The binder covers an arginine-rich surface of a Thioalkalivibrio phosphoribosyltransferase, where helices, loops and short strands expose small hydrophobic patches among the charges. All structures and binding outcomes described here come from computation, not measurement.

Target sequence: MRVRRWLEGPFPSACGLCGTGVGPGEALCAGCLAELERVVAPCPRCGEPDTVAGPCPRCRDREPRLAALHAPWRYTWPLDRLILARKHADDATAARVLRELARRAAVELADARRAVEQGPDCVVPVPLHPERYRERGFNQALELAREAARVLEAPLAARLVVRVRATESQQGLGRRERRRNVARAFALRPGAEFPEAARVLLVDDVATTGATLDALAEVLYAAGAARVEALTLARA

Starting binder, a 72-residue design with two helices: MLSRRRRRRLRRRFRRGVNRFADKLLELEKEFNKLGGNLSSEEVREIFEKMDEAYDEFDRIERRFRELMRRS

Here is the predicted structure of the unmutated complex.
């Protein structure tokens, strides 16, 4: 029976937001896609919206470890609801939409760099804490990274970095000790195959302050990466 | 085609697998933290090998679950 195997094929499907018919393999109609708020004038380093000419003031004052962030959409309605629905309700429709958005974001990244830069040597999802795995049953960053790796034709290094420490309670800790706790949360897996001078693309669903992405970039640069960039669906 | 009862049973089995995976990772995280960040020790390498085994087992459980949920 081929009917169920053709859910992505010739059978019509419905837009994950409004329910109107969409083509095979699509999860979002053109109208709803256009309703997702784009990041306007992003900072080239951290993706901060509404940045006038070049790096935002924060990046000028303190250069982030992350070389660049590509985050096409704002973390606003309806994208924020899709992300929350996948995380908390295991919503299969939201999952399909988010995977399509990851593919589209990766295509945009590839198109912007095709004539100028070599693609990444590997794509790396941001690791999920084990308690979040218990709550959700999956790592959303991994699902998005799979789509990005396919589009970019780059290896998925799903376990290149691991989370080795929970962030301890911040109560009573000074600013320096809070920063140390985040920086020690991740490690490169010993014996992992990691090309010298690698170009790495980190993938996550939402970028907020960038602290997690910077901590991962620090680990990767210490391991010999030449350039660490990130792709997220949303910038908060 | 899977019945509603069979789908619920498969989801419960998957959730048990998720819980075992999370418990194993938390256990290994505690062991790692006891070592104080000495990343070159043989004990650290053993911890990471066990993490790899846990991830491999979970990948198999997840793939099997997704395959069975798509079958009918």
């Amino acid at each position: 029976m081929r009917v169920r195997r053709w859910l992505e094929g010739p059978f019509p499907s419905a837009c994950g937001l409004c329910g109107t018919g969409v083509g095979p393999g699509e999860a979002l109609c053109a109208g709803c896609l256009a309703e997702l708020e784009r990041v306007v004038a992003p900072c080239p380093r951290c993706g901060e919206p509404d940045t006038v000419a070049g790096p935002c003031p924060r990046c000028r004052d303190r250069e982030p470890r992350l070389a660049a962030l590509h985050a096409p959409w704002r973390y606003t309605w309806p994208l924020d609801r899709l992300i929350l629905a996948r995380k908390h309700a295991d919503d299969a429709t939201a999952a399909r939409v988010l995977r399509e958005l990851a593919r589209r974001a990766a295509v945009e990244l590839a198109d912007a760099r095709r004539a100028v830069e070599q693609g990444p040597d590997c794509v790396v999802p941001v690791p999920l804490h084990p308690e979040r795995y218990r709550e959700r049953g999956f790592n959303q960053a991994l699902e998005l990274a799979r789509e990005a790796a396919r589009v970019l034709e780059a290896p998925l290094a799903a376990r290149l970095v691991v989370r080795v420490r929970a962030t301890e309670s911040q109560q009573g800790l000074g600013r320096r000790e809070r920063r140390r706790n985040v920086a020690r949360a991740f490690a490169l897996r010993p014996g992992a195959e990691f090309p010298e001078a690698a170009r790495v693309l980190l993938v996550d669903d939402v970028a907020t302050t960038g602290a997690t992405l910077d901590a991962l970039a620090e680990v990767l640069y210490a391991a010999g990466a030449a350039r660490v960039e990130a792709l997220t669906l949303a910038r908060a | 085609m899977l019945s509603r009862r069979r789908r619920r049973r498969l989801r419960r089995r998957f959730r048990r697998g998720v819980n075992r995976f999370a418990d194993k990772l938390l256990e290994l995280e505690k062991e790692f933290n006891k070592l104080g960040g000495n990343l070159s020790s043989e004990e650290v390498r053993e911890i990471f090998e066990k993490m790899d085994e846990a991830y491999d087992e979970f990948d198999r459980i997840e793939r099997r679950f997704r395959e069975l949920m798509r079958r009918s």

The binder's first helix lies across target Pro130, Tyr133, Arg134 and Val164, and its second meets target Arg159, Arg189 and Pro190. Mutations are always in the binder. Each mutant is built on and compared with the running best, initially the starting design.

The first mutant has valine in place of Phe58, which rests against target Tyr133, and glutamate in place of Asp59, which grazes target Arg159. Predicted affinity decreases sharply. No reliable bound arrangement emerges; lost aromatic packing may contribute, but the mutations are not separated.

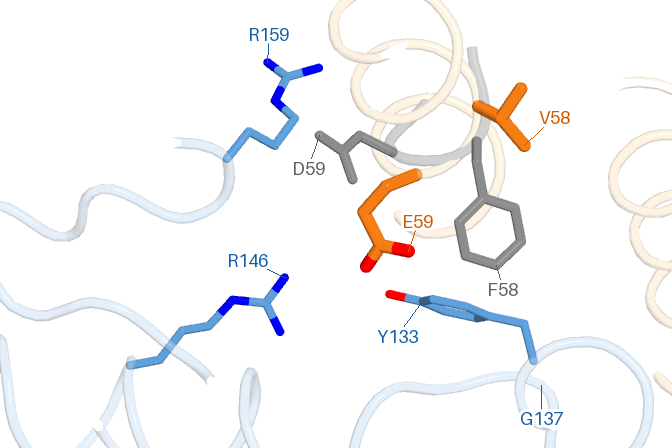
Valine and glutamate in place of Phe58 and Asp59, overlaid on the earlier pose, with old side chains gray, new ones orange, and target Tyr133 and Arg159 blue. Dashes in these pictures mark polar contacts in a single prediction; the discussion ignores those that don't recur across predictions.

The next has glutamine in place of Asp56, a salt-bridge partner of target Arg159, and valine in place of Arg70, which lacks a persistent target contact. Computed binding goes far down. Gln56 only brushes Arg159, suggesting that the charge pair matters, although Val70 could also destabilize its helix.

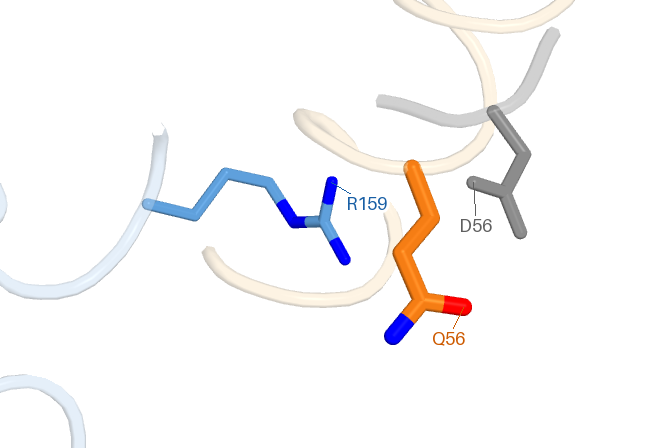
Glutamine in place of Asp56, beside target Arg159.

Isoleucine goes in place of Glu29, which lies along target Val164, Arg165 and Ala166 and hydrogen-bonds to the Ala166 backbone. Predicted affinity increases, making this the running best. Ile29 contacts target Pro130, Val164 and Arg165, while binder Asn33 gains a hydrogen bond to the Val164 backbone. A branched hydrocarbon probably suits this proline and valine patch.

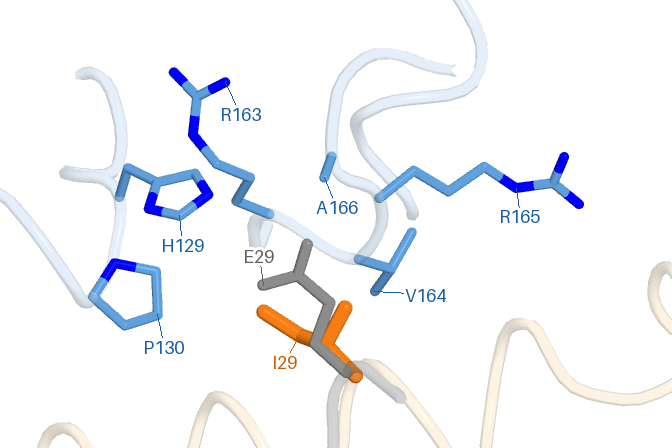
Isoleucine in place of Glu29, among target Pro130, Val164, Arg165 and Ala166.

Valine is tried in place of Met51, which lightly touches target Val162. The mutant is inferior by the score. Val51 keeps no lasting target contact, perhaps because it lacks methionine's reach.

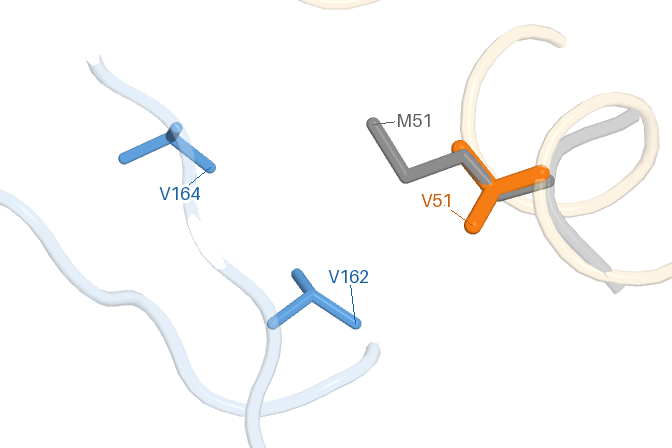
Valine in place of Met51, with target Val162 and Val164.

Valine in place of Phe32, which leans on target Val164, accompanies alanine in place of Asp59, at the edge of target Arg159. The pair is predicted to diminish binding greatly. The binder cannot be placed with confidence, so contacts offer no explanation.

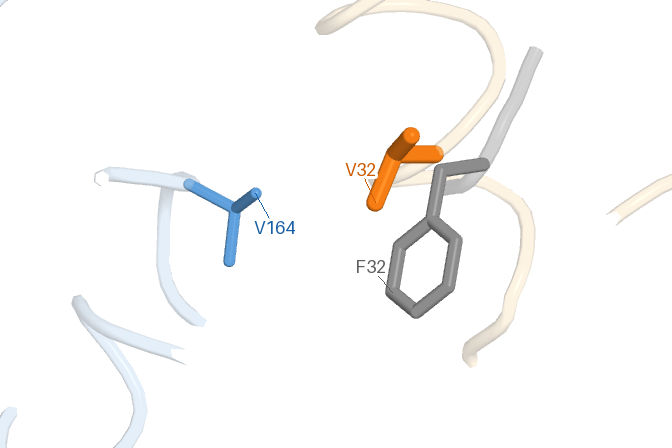
Valine in place of Phe32, near target Val164.

Glycine goes in place of Asn19, which skims target Arg134. Computed binding is essentially unchanged, and asparagine stays. Gly19 is equally peripheral, suggesting that this side chain contributes little.

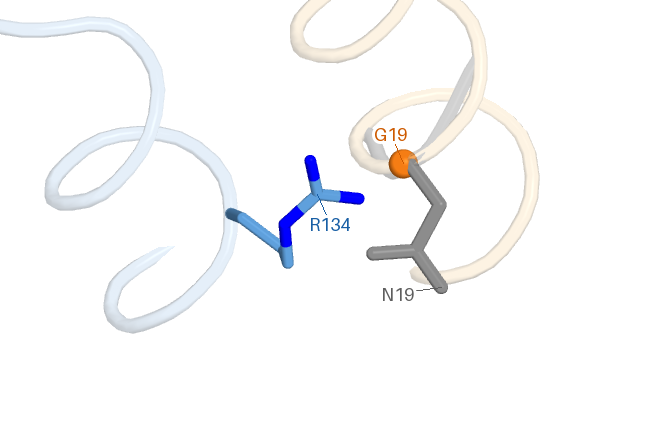
Glycine in place of Asn19, beside target Arg134.

Tyrosines go in place of Ile29, which contacts target Pro130, Val164 and Arg165, and Asp56, which pairs with target Arg159. Predicted affinity decreases steeply. The complex is too uncertain to interpret; crowding at position 29 and lost charge at 56 are both plausible causes.

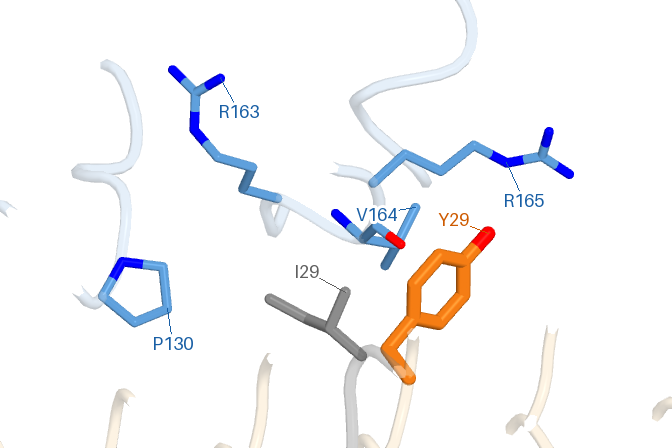
Tyrosine in place of Ile29, overlaid on the earlier pose near target Pro130, Val164 and Arg165.

Phenylalanine in place of Arg15, which hydrogen-bonds to the backbone of target Arg134, is combined with methionine in place of Leu25, which sits on target Pro130. This is predicted to boost binding, and both are carried forward. Phe15 lies against target Arg136 and Gly137, while Met25 stays on Pro130. Trading a positive charge for a ring may suit this basic surface, but neither mutation is tested alone.

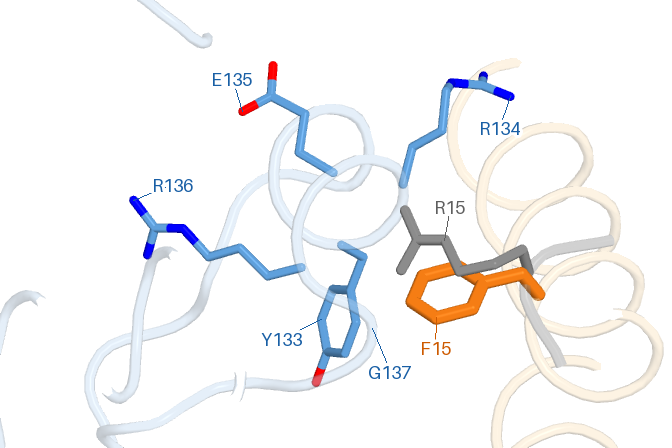
Phenylalanine in place of Arg15, along target Tyr133 through Gly137.

Another mutant has tyrosine in place of Phe32, now touching target Val164 and Ala187, and glutamate in place of Asn33, hydrogen-bonded to the Val164 backbone. Computed binding goes up, and this becomes the running best. Tyr32 retains the Ala187 contact, and Glu33 forms a salt bridge with target Arg165. Charge pairing plausibly helps, though the credit belongs to the two mutations jointly.

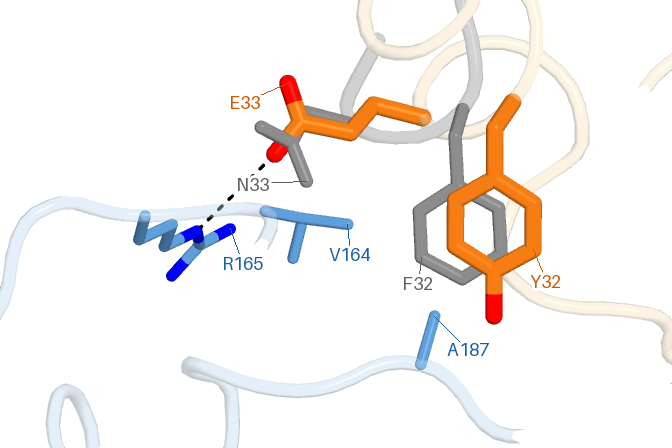
Tyrosine and glutamate in place of Phe32 and Asn33, with target Val164, Arg165 and Ala187.

Glycine in place of Asn19, a marginal neighbor of target Arg134, is tested on this background. Predicted affinity holds about level, and the mutation is not kept. Gly19 again only grazes Arg134, consistent with a minor role.

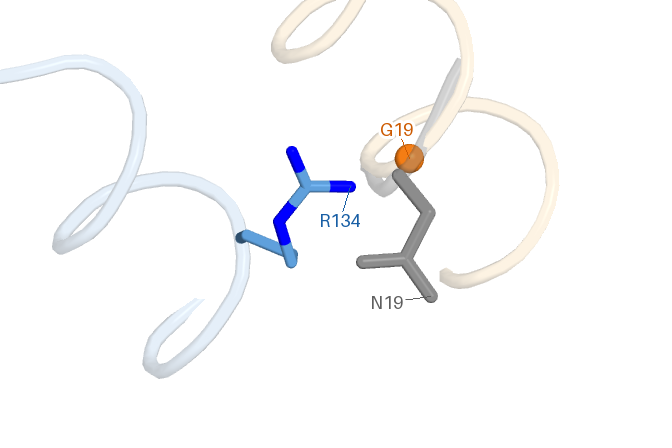
Glycine in place of Asn19, with target Arg134.

Lysine in place of Arg45, which rests on target Pro190, comes with glutamate in place of Asp59, now salt-bridged to target Arg159. The mutant is comparable by the score, leaving the running best unchanged. Both contacts persist, presumably because the replacements are chemically similar.

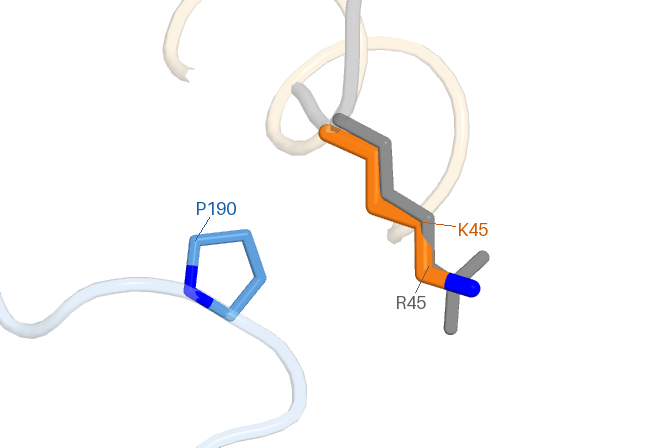
Lysine in place of Arg45, beside target Pro190.

Arginine goes in place of Ser3, a loop residue without a stable target partner, and methionine in place of Ala22, which nestles against target Pro130 and Arg134. Computed binding goes down markedly. Arg3 remains unengaged, Met22 additionally reaches target Glu131, and binder Asp23 loses its salt bridge to Arg134. Crowding at position 22 is a possible cause.

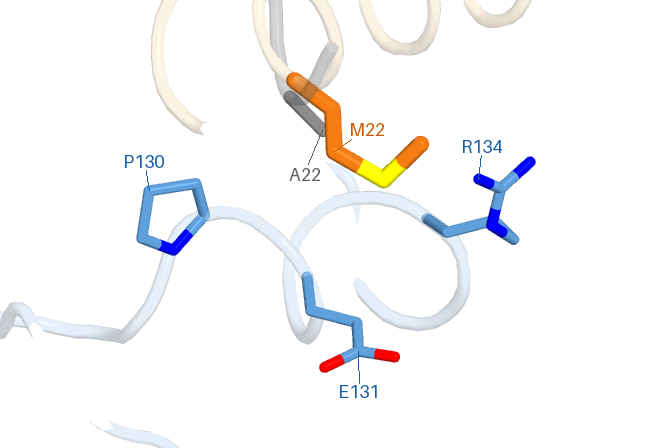
Methionine in place of Ala22, among target Pro130, Glu131 and Arg134.

Glutamate in place of Asp59, the partner of target Arg159, is paired with glutamine in place of Glu62, which lies near the similarly charged target Glu143. The result is far inferior by the score. The binder shifts, neither new residue holds a target contact, and binder Arg11 loses its salt bridge to target Asp90. Since Glu59 is tolerated alongside Lys45, suspicion falls on Gln62 or the combination.

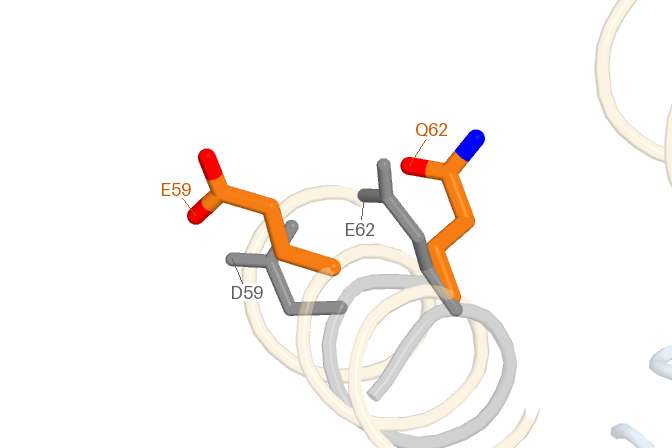
Glutamate and glutamine in place of Asp59 and Glu62, with the old binder overlaid on the new pose.

Methionine alone goes in place of Ala22, which abuts target Pro130 and Arg134. Predicted affinity decreases greatly. Met22 again adds target Glu131, but this time the salt bridge from binder Asp23 survives. The mutation thus suffices for a large loss, probably because the helix sits too close to accommodate a long side chain.

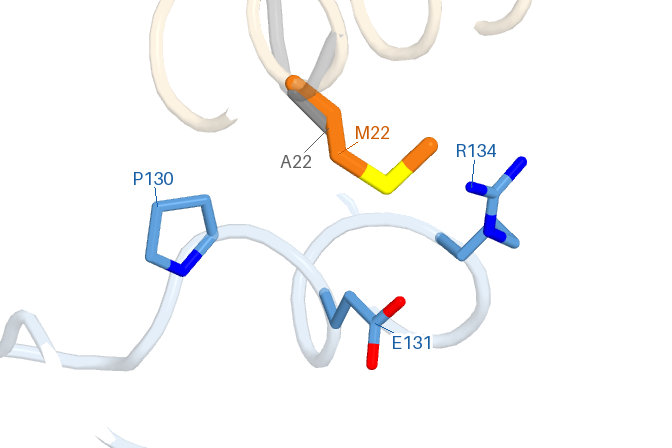
Methionine in place of Ala22, facing target Pro130, Glu131 and Arg134.

Lysines go in place of Ile29, which covers target Pro130 and Val164, and Glu33, which pairs with target Arg165. Together they are predicted to diminish binding severely. No dependable pose results; positive charges likely suit neither the hydrophobic patch nor the neighboring arginine.

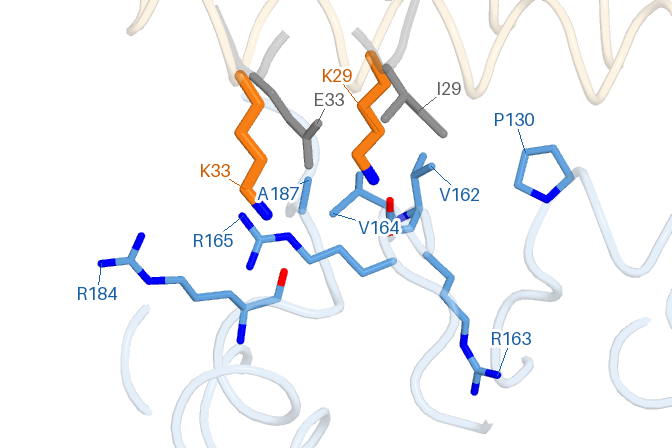
Lysines in place of Ile29 and Glu33, overlaid on the earlier pose near target Pro130, Val164 and Arg165.

The overall best carries Phe15, Met25, Ile29, Tyr32 and Glu33. It has a confidently modelled interface and is far superior to the start by the score.

Final sequence: MLSRRRRRRLRRRFFRGVNRFADKMLELIKEYEKLGGNLSSEEVREIFEKMDEAYDEFDRIERRFRELMRRS

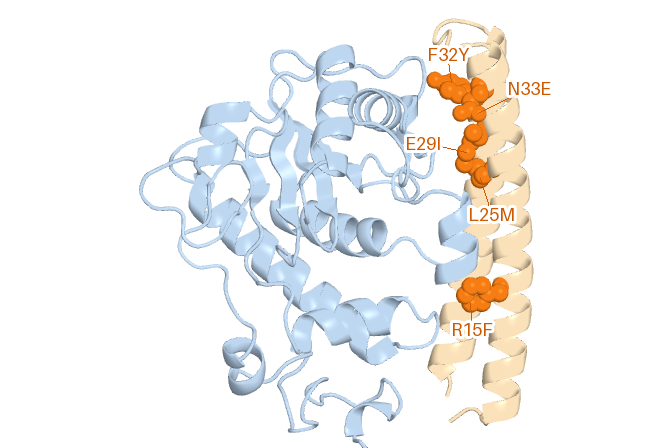
The final complex, with the target pale blue, the binder pale orange and mutated side chains as orange spheres.

The predictions favor a binder with hydrophobic contacts bordered by acidic side chains. At binder position 29, isoleucine against target Pro130 and Val164 is the only individually demonstrated gain. Position 22 favors small alanine over methionine, whereas position 51 favors methionine over shorter valine. Aromatic rings cover the surrounding surface: binder Phe15 on target Gly137, Phe21 and Phe58 on target Tyr133, Tyr32 on target Ala187, and Phe48 on target Pro190. Carboxylates meet the arginines: binder Asp23 with target Arg134, Glu33 with target Arg165, and Asp52, Asp56 and Asp59 with target Arg159.

Beyond bulk at position 22, the predictions argue against valine at binder positions 32 or 58, tyrosine at 29, lysine at 29 or 33, and neutralizing Asp56 or Glu62, though these cautions rest on paired mutations.